Side-chain edits in a minibinder against the addiction module toxin RelE

The target is the addiction module toxin RelE.

Target sequence: MTHAITFIETTLFTRQIKQFATDDELSALQKVLIGSPEKGDLIQGTGGLRKIRMATGVRGKSGGARVIYFFATAEMIWLIMAWPKHVKDNLTAAEKAELRRLTKLLKGNVENELL

Starting minibinder sequence: DKDYFAKLFRVELYQSVLGPGRAVTWNPDGDKKTKEKYILPLSLLEKFLKETEEFREAVEKEKKNLSEEQKEYLLEKIDEIISKSKELIEELKQ

In silico complex, binder last:
């Protein structure tokens, strides 16, 4: 790794992730994405959002959670939303359309300074 | 225009990006630092507030496609978002 990578959480993601995952589990996911930022599957209709599974608790990956993220630049990954698999199966078409508008906003502002 | 609830979902998502969020930076040497806020430019926040206020007006004026109960729910949620957005803008102007 030759450069710093920043993970930016939406306030929605932060609230969701605290309900079902430990800080160590989140750090493990971040390490996976540092090594392979395109590992998650592209979600059609969202303008570049990806989904990836993360291990949570003792149930392993099959009982884990989904994380929605945006690989914005080589230095910046947005963590958008997360939920345990049993809570929500798929994004609706309406949700995907609104997420596409969000990614357009994020793409237009990748030049903005981090705090 | 007619999918007010999808528009509410969108403005809730934007609020979640525009508000103060947690950021974690991993440095090349393996050092990890938690840094607090990523805040988009003030001009974008002001544009978002204006758009959200326009959405509120459209909901308030809607006569055919919303029940009174639906209108009341939407206005309540939109007002919460407007209030939070104004607070953030005020903080950034100091």
């Amino acid at each position: 790794m030759t450069h710093a990578i920043t993970f930016i959480e939406t306030t929605l993601f932060t609230r969701q992730i605290k309900q079902f995952a430990t800080d160590d589990e989140l750090s493990a996911l971040q390490k996976v994405l540092i090594g392979s930022p395109e590992k998650g599957d592209l979600i059609q209709g969202t303008g570049g959002l990806r989904k990836i599974r993360m291990a949570t608790g003792v149930r392993g990956k099959s009982g884990g959670a989904r994380v929605i993220y945006f690989f914005a630049t080589a230095e910046m990954i947005w963590l958008i939303m997360a939920w345990p698999k049993h809570v929500k199966d798929n994004l609706t078409a309406a949700e995907k359309a609104e997420l596409r508008r969000l990614t357009k906003l994020l793409k237009g502002n990748v030049e903005n300074e981090l705090l | 225009d007619k999918d007010y609830f999808a528009k509410l979902f969108r403005v809730e998502l934007y609020q979640s990006v525009l508000g103060p969020g947690r950021a974690v930076t991993w440095n090349p040497d393996g050092d990890k630092k938690t840094k607090e806020k990523y805040i988009l430019p003030l001009s974008l926040l002001e544009k978002f507030l204006k758009e959200t206020e326009e959405f509120r007006e459209a909901v308030e004026k809607e006569k055919k496609n919303l029940s009174e109960e639906q209108k009341e729910y939407l206005l309540e949620k939109i007002d919460e978002i407007i209030s939070k957005s104004k607070e953030l803008i005020e903080e950034l102007k100091q």

Every structure and every change in binding described here is a computed prediction, and none has been measured.

1. Phe9Arg against RelE: no predicted effect. Phe9, in the binder's first helix, lies against target Glu95 and Glu98. Arginine might seem a natural partner for two glutamates, but it only grazes Glu98 and forms no salt bridge. Elsewhere, binder Leu13 leaves target Leu99 while binder Leu18 meets target Leu105, which may be an even trade. The starting design remains the parent sequence.

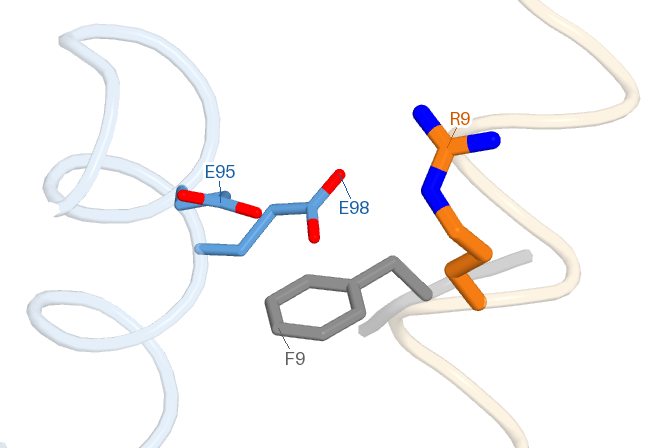
Phe9Arg beside target Glu95 and Glu98, with the old side chain in gray, the new one in orange and target residues in blue. The close-ups each come from a single predicted structure, whose polar contacts are dashed; the text follows the consensus of the predictions, so the two can differ.

2. The predicted effect of Ala6Tyr on binding is strongly favorable. Ala6, also in the binder's first helix, scarcely reaches target Glu98, whereas tyrosine rests against target Ala94 and Glu95. Binder Glu12 also gains contact with target Leu12 and a salt bridge to target Arg15, although binder Tyr14 loses target Leu102. The ring probably helps by covering surface that a methyl group cannot reach. This variant becomes the parent sequence.

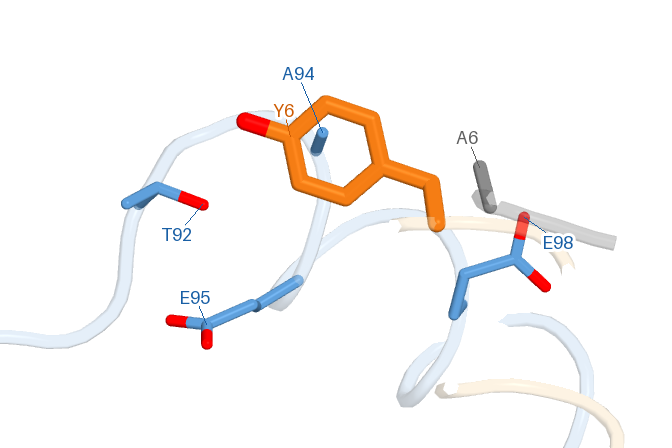
Ala6Tyr with target Thr92, Ala94, Glu95 and Glu98.

3. Once Ala23Val is introduced, the design is predicted to bind much more weakly. At this position in the binder's first strand, both residues only brush target Thr6, Phe7 and Ile8, so the local contacts do not explain the drop. Farther away, binder Phe9 loses target Met81 and Leu99, and binder Glu12 loses target Leu12, while binder Tyr6 gains packing and a hydrogen bond with target Glu98. The cost may be indirect, arising from how the first helix sits in this particular sequence. The edit is dropped.

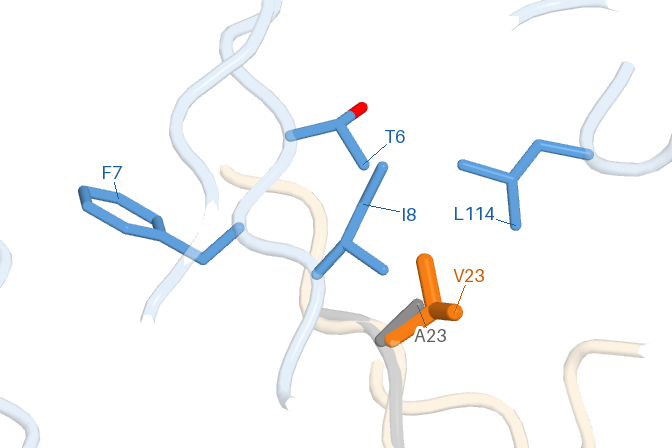
Ala23Val with target Thr6, Phe7, Ile8 and Leu114.

4. The Tyr6Gln/Arg22Leu variant's engagement with RelE is expected to fade sharply. The variant cannot be placed reliably on the target, so its new contacts are unknown. In the parent sequence, Tyr6 covers target Ala94 and Glu95, and Arg22, in the first strand, holds target Glu9 through a backbone hydrogen bond, packing and a salt bridge. Glutamine lacks the ring and leucine lacks the charge, so either edit or both could be responsible. Neither is kept.

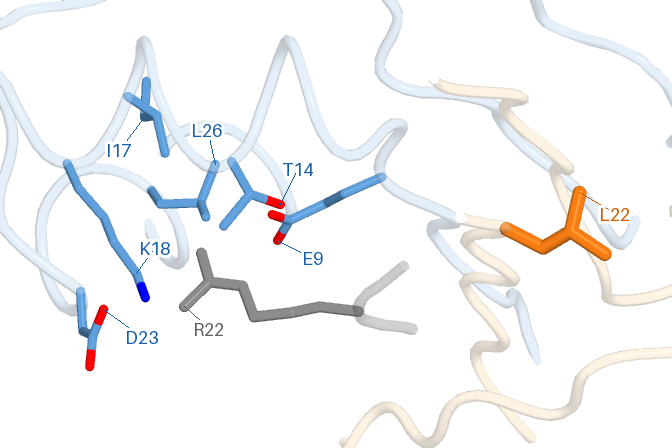
Arg22Leu, with the variant overlaid on the earlier design's pose, near target Glu9, Thr14, Ile17 and Lys18.

5. Pro28Trp against RelE: strongly unfavorable in the prediction. Pro28 sits in a binder loop, nestled against target Thr2, His3 and Ala4. Tryptophan keeps Thr2 and His3 and adds a backbone hydrogen bond to His3, but gives up Ala4. Proline's compact ring restricts the backbone, and it may hold this loop in a shape that suits the target's N-terminus. The parent sequence keeps proline.

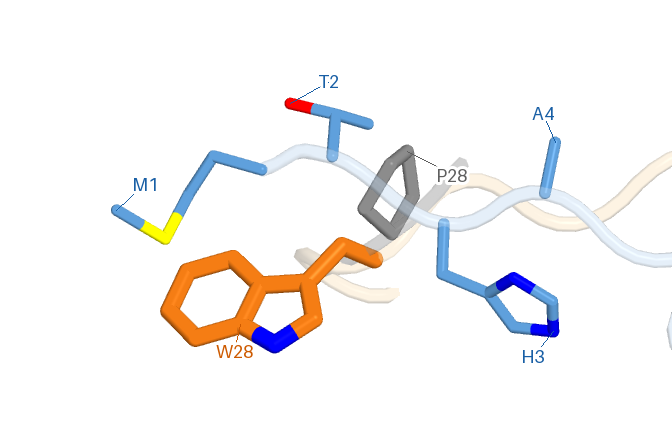
Pro28Trp with target Met1, Thr2, His3 and Ala4.

6. The modelled effect of Phe9Trp on binding is severely detrimental. In the current parent sequence, Phe9 reaches target Met81 and Leu99 as well as Glu95 and Glu98. Tryptophan retains only the glutamates, suggesting that the larger ring cannot settle into the hydrophobic part of the site. Binder Glu12 also loses target Leu12 and Arg15, and gains such as binder Tyr14 meeting target Leu102 apparently do not compensate. Phenylalanine stays.

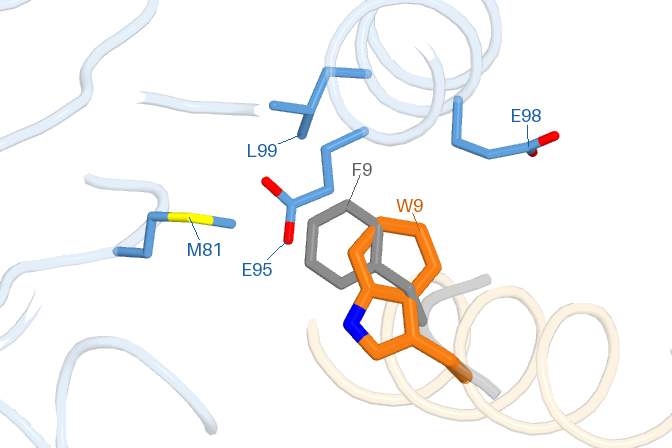
Phe9Trp with target Met81, Glu95, Glu98 and Leu99.

7. Once Tyr6Ala/Leu44Thr is introduced, the design is predicted to become a tighter binder. Binder position 6 returns to alanine and only skims target Ala94 and Glu98. In the binder's second helix, Leu44 touches target Asn109, whereas threonine lies against both Leu105 and Asn109 of the target and hydrogen bonds to the latter. Binder Ile39 also gains contact with target Trp78. Threonine plausibly suits this mixed surface, offering a methyl group to the leucine and a hydroxyl to the amide, although this comparison alone cannot separate the two edits. Both go forward in the new parent sequence.

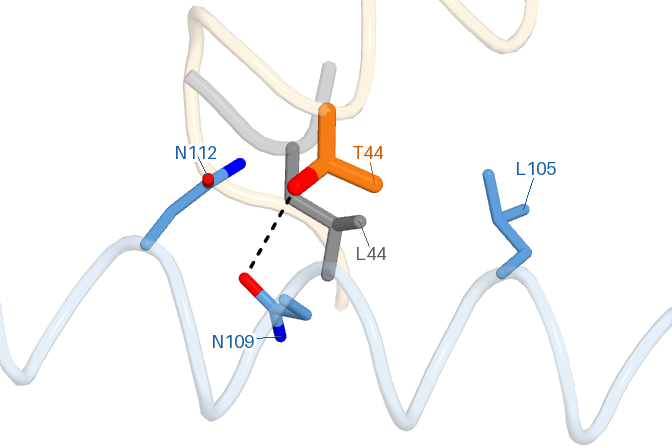
Leu44Thr with target Leu105, Asn109 and Asn112.

8. The Arg22Lys variant's engagement with RelE is expected to hold steady. Lysine preserves the backbone hydrogen bond, packing and salt bridge with target Glu9. It also avoids arginine's close approach to the positive charge of target Lys18, while binder Lys37 loses target Ile8. Either basic side chain seems able to serve Glu9, and the parent sequence keeps arginine.

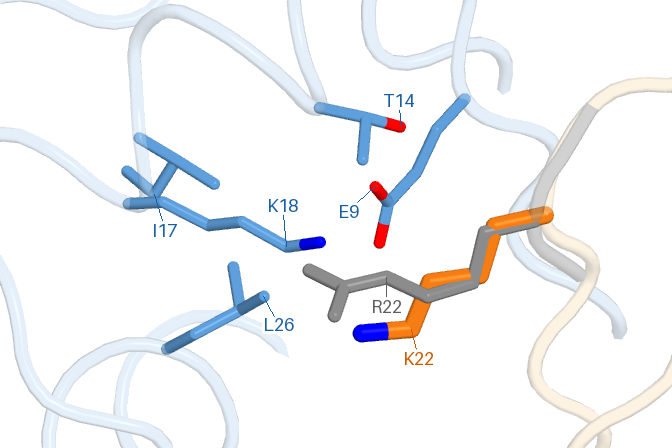
Arg22Lys with target Glu9, Thr14, Ile17, Lys18 and Leu26.

9. Leu13Phe against RelE: a large predicted loss. Leu13, in the binder's first helix, fits against target Glu98 and Leu99. Phenylalanine leaves both and contacts target Leu12 instead. Binder Phe9 also comes away from target Met81 and Leu99, and binder Glu12 from target Leu12. Both side chains are hydrophobic, so the likely problem is shape, with the rigid ring disturbing its neighbors' fit. Leucine is retained.

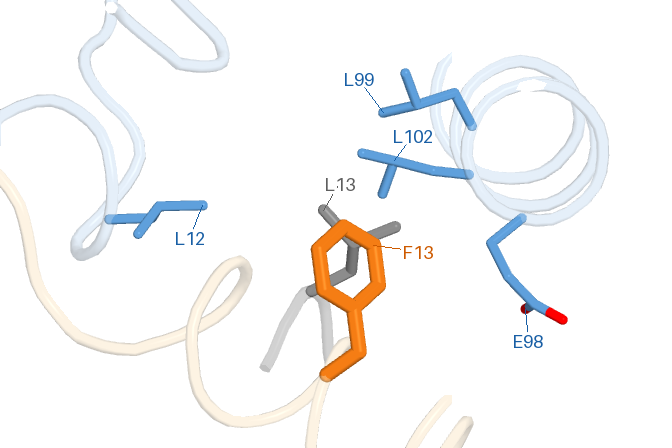
Leu13Phe with target Leu12, Glu98, Leu99 and Leu102.

10. The computed effect of Ile39Asn on binding is strongly detrimental. Ile39, in a binder loop, leans on target Trp78, while asparagine makes no lasting contact with the target. A polar amide is probably a poor replacement for a branched hydrocarbon against an indole ring. Binder Tyr14 gains contacts with target Arg101, Leu102 and Leu105, but other first-helix contacts disappear, including a hydrogen bond from binder Ser16 to target Thr11. The edit is not carried forward.

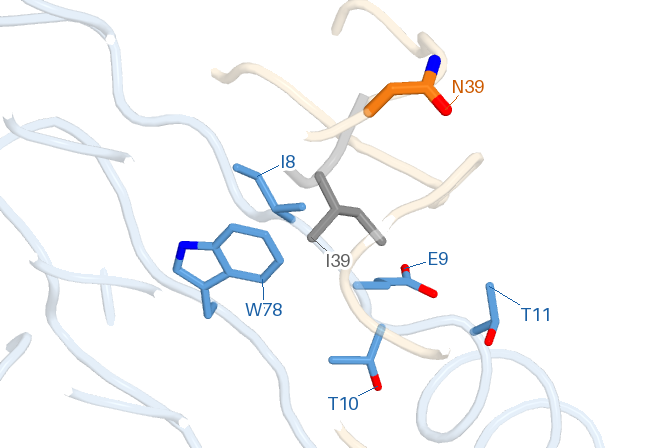
Ile39Asn with target Ile8, Glu9, Thr10, Thr11 and Trp78.

11. Once Val24Arg is introduced, predicted binding becomes much weaker. Val24, in the binder's first strand, pairs backbone to backbone with target Phe7. Arginine keeps that bond and adds a salt bridge to target Asp23 and a hydrogen bond to target Ser27. However, binder Glu12, Lys37 and Pro41 lose target Leu12, Ile8 and Asn109, respectively, as other contacts form. The added polar bonds may not repay the cost of ordering a long side chain and losing valine's preference for strands. Valine stays.

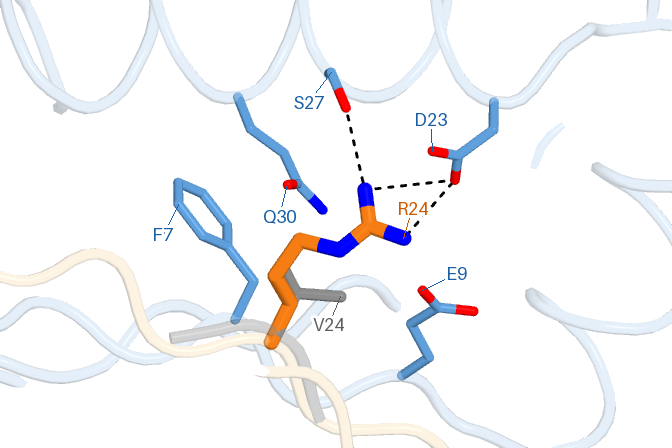
Val24Arg with target Phe7, Glu9, Asp23, Ser27 and Gln30.

12. The Trp26Ser variant's engagement with RelE is predicted to fall steeply. From the binder's first strand, Trp26 spreads across target Phe7, Ser27, Gln30, Lys31 and Ile34 and hydrogen bonds to Gln30. Serine keeps only the backbone pairing with target Ile5. Since that pairing survives, the loss most likely reflects the broad surface that the indole covers. The parent sequence is unchanged.

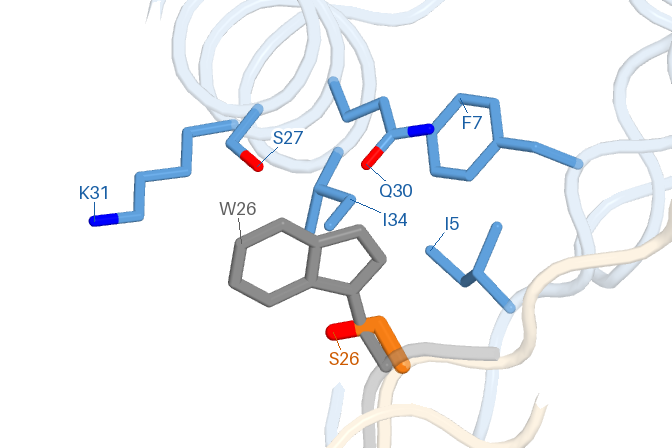
Trp26Ser with target Ile5, Phe7, Ser27, Gln30, Lys31 and Ile34.

13. Arg10Lys/Lys37Ser against RelE: predicted to be strongly unfavorable. Arg10, in the binder's first helix, lies along target Glu98 and Arg101 and forms a salt bridge with Glu98. Lysine still touches Glu98 but loses the bridge and the packing against Arg101, while remaining near its like charge. In the binder's second strand, serine gives up Lys37's contact with target Ile8. Either loss could matter, and neither edit is kept.

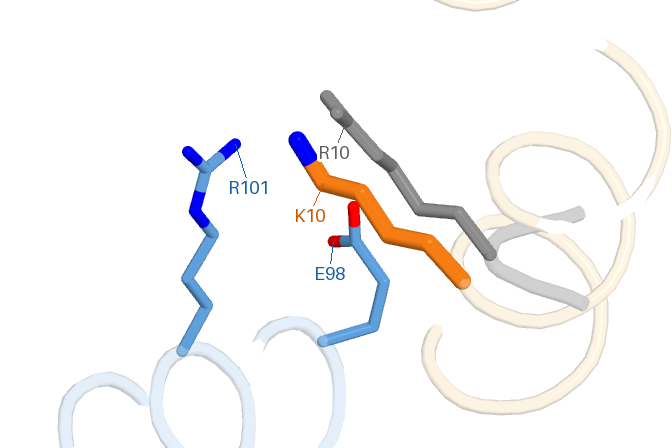
Arg10Lys with target Glu98 and Arg101.

14. The predicted effect of Ala23Val/Leu92Lys on binding is neutral. Valine again only brushes target Thr6, Phe7 and Ile8, and position 92, in the binder's third helix, has no persistent target contact with either side chain. Target Ile8 exchanges binder Lys37 for binder Ile39. Ala23Val is costly in variant 3, so its effect seems to depend on context, whether the different parent sequence or the accompanying Leu92Lys. The parent sequence stays as it is.

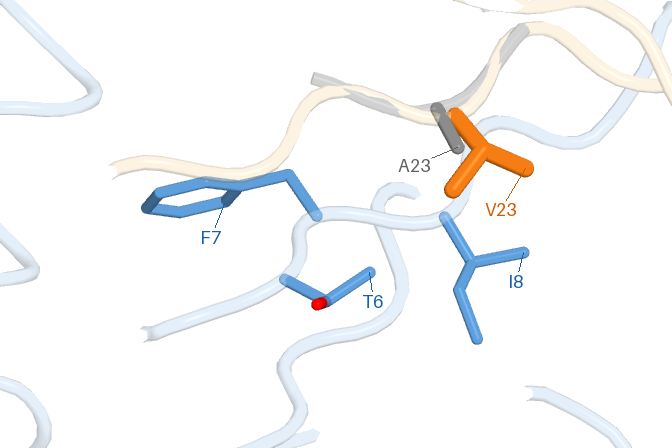
Ala23Val with target Thr6, Phe7 and Ile8.

15. Once Arg10Asn is introduced, the design is expected to be a far weaker binder. Asparagine touches and hydrogen bonds to target Glu98, but the salt bridge and the contact with target Arg101 are gone. Neighboring binder Phe9 also loses target Met81, Glu95 and Leu99. Arginine's reach and charged guanidinium group probably help seat this part of the helix, a reading that also fits variant 13. Arginine is retained.

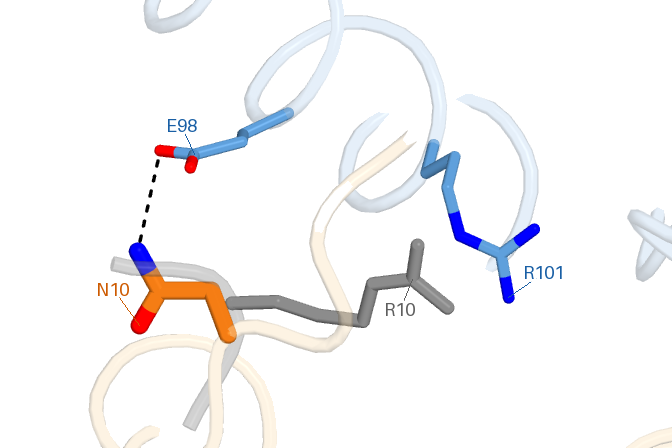
Arg10Asn with target Glu98 and Arg101.

16. The Tyr14Gln variant's engagement with RelE is predicted to remain steady. Tyr14, in the binder's first helix, makes only glancing contact with target Arg101, and glutamine finds no stable partner on the target. The ring appears to contribute little here. The edit is not adopted.

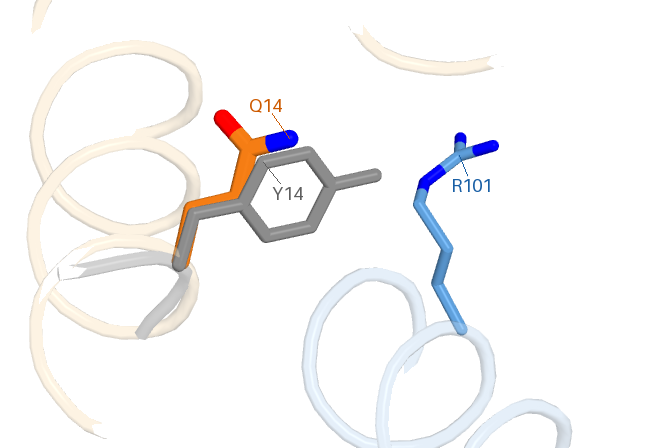
Tyr14Gln with target Arg101.

The best design overall is variant 7: DKDYFAKLFRVELYQSVLGPGRAVTWNPDGDKKTKEKYILPLSTLEKFLKETEEFREAVEKEKKNLSEEQKEYLLEKIDEIISKSKELIEELKQ

Its modelled interface is confident, and its predicted binding is far better than that of the starting design. Because position 6 returns to alanine, the two differ only by Leu44Thr, so this comparison does isolate that edit.

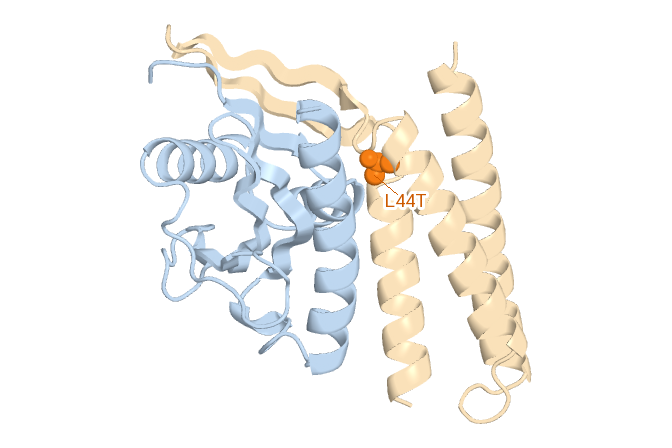
The whole final complex, with RelE in pale blue, the binder in pale orange and the Leu44Thr side chain as orange spheres.

The predictions favor a binder strand that pairs with the backbone of RelE's Ile5, Phe7 and Glu9. On the binder, that means arginine or lysine at 22, valine at 24 and a broad tryptophan ring at 26, followed by proline at 28. In the first helix, they favor Arg10 for the salt bridge to target Glu98 and Leu13 against target Leu99. Binder Phe9 fares better than tryptophan, although arginine is tolerated there in the starting design. Farther along, they favor hydrophobic Ile39 against target Trp78 and a small hydrogen-bonding side chain, Thr44, beside target Leu105 and Asn109.

Binder Tyr14 appears replaceable, and Tyr6 helps the starting design but is absent from the best one. The predictions argue against bulkier rings at binder positions 9, 13 and 28, against small polar replacements for Arg10, Trp26 or Ile39, and against arginine at 24, even though it adds a salt bridge.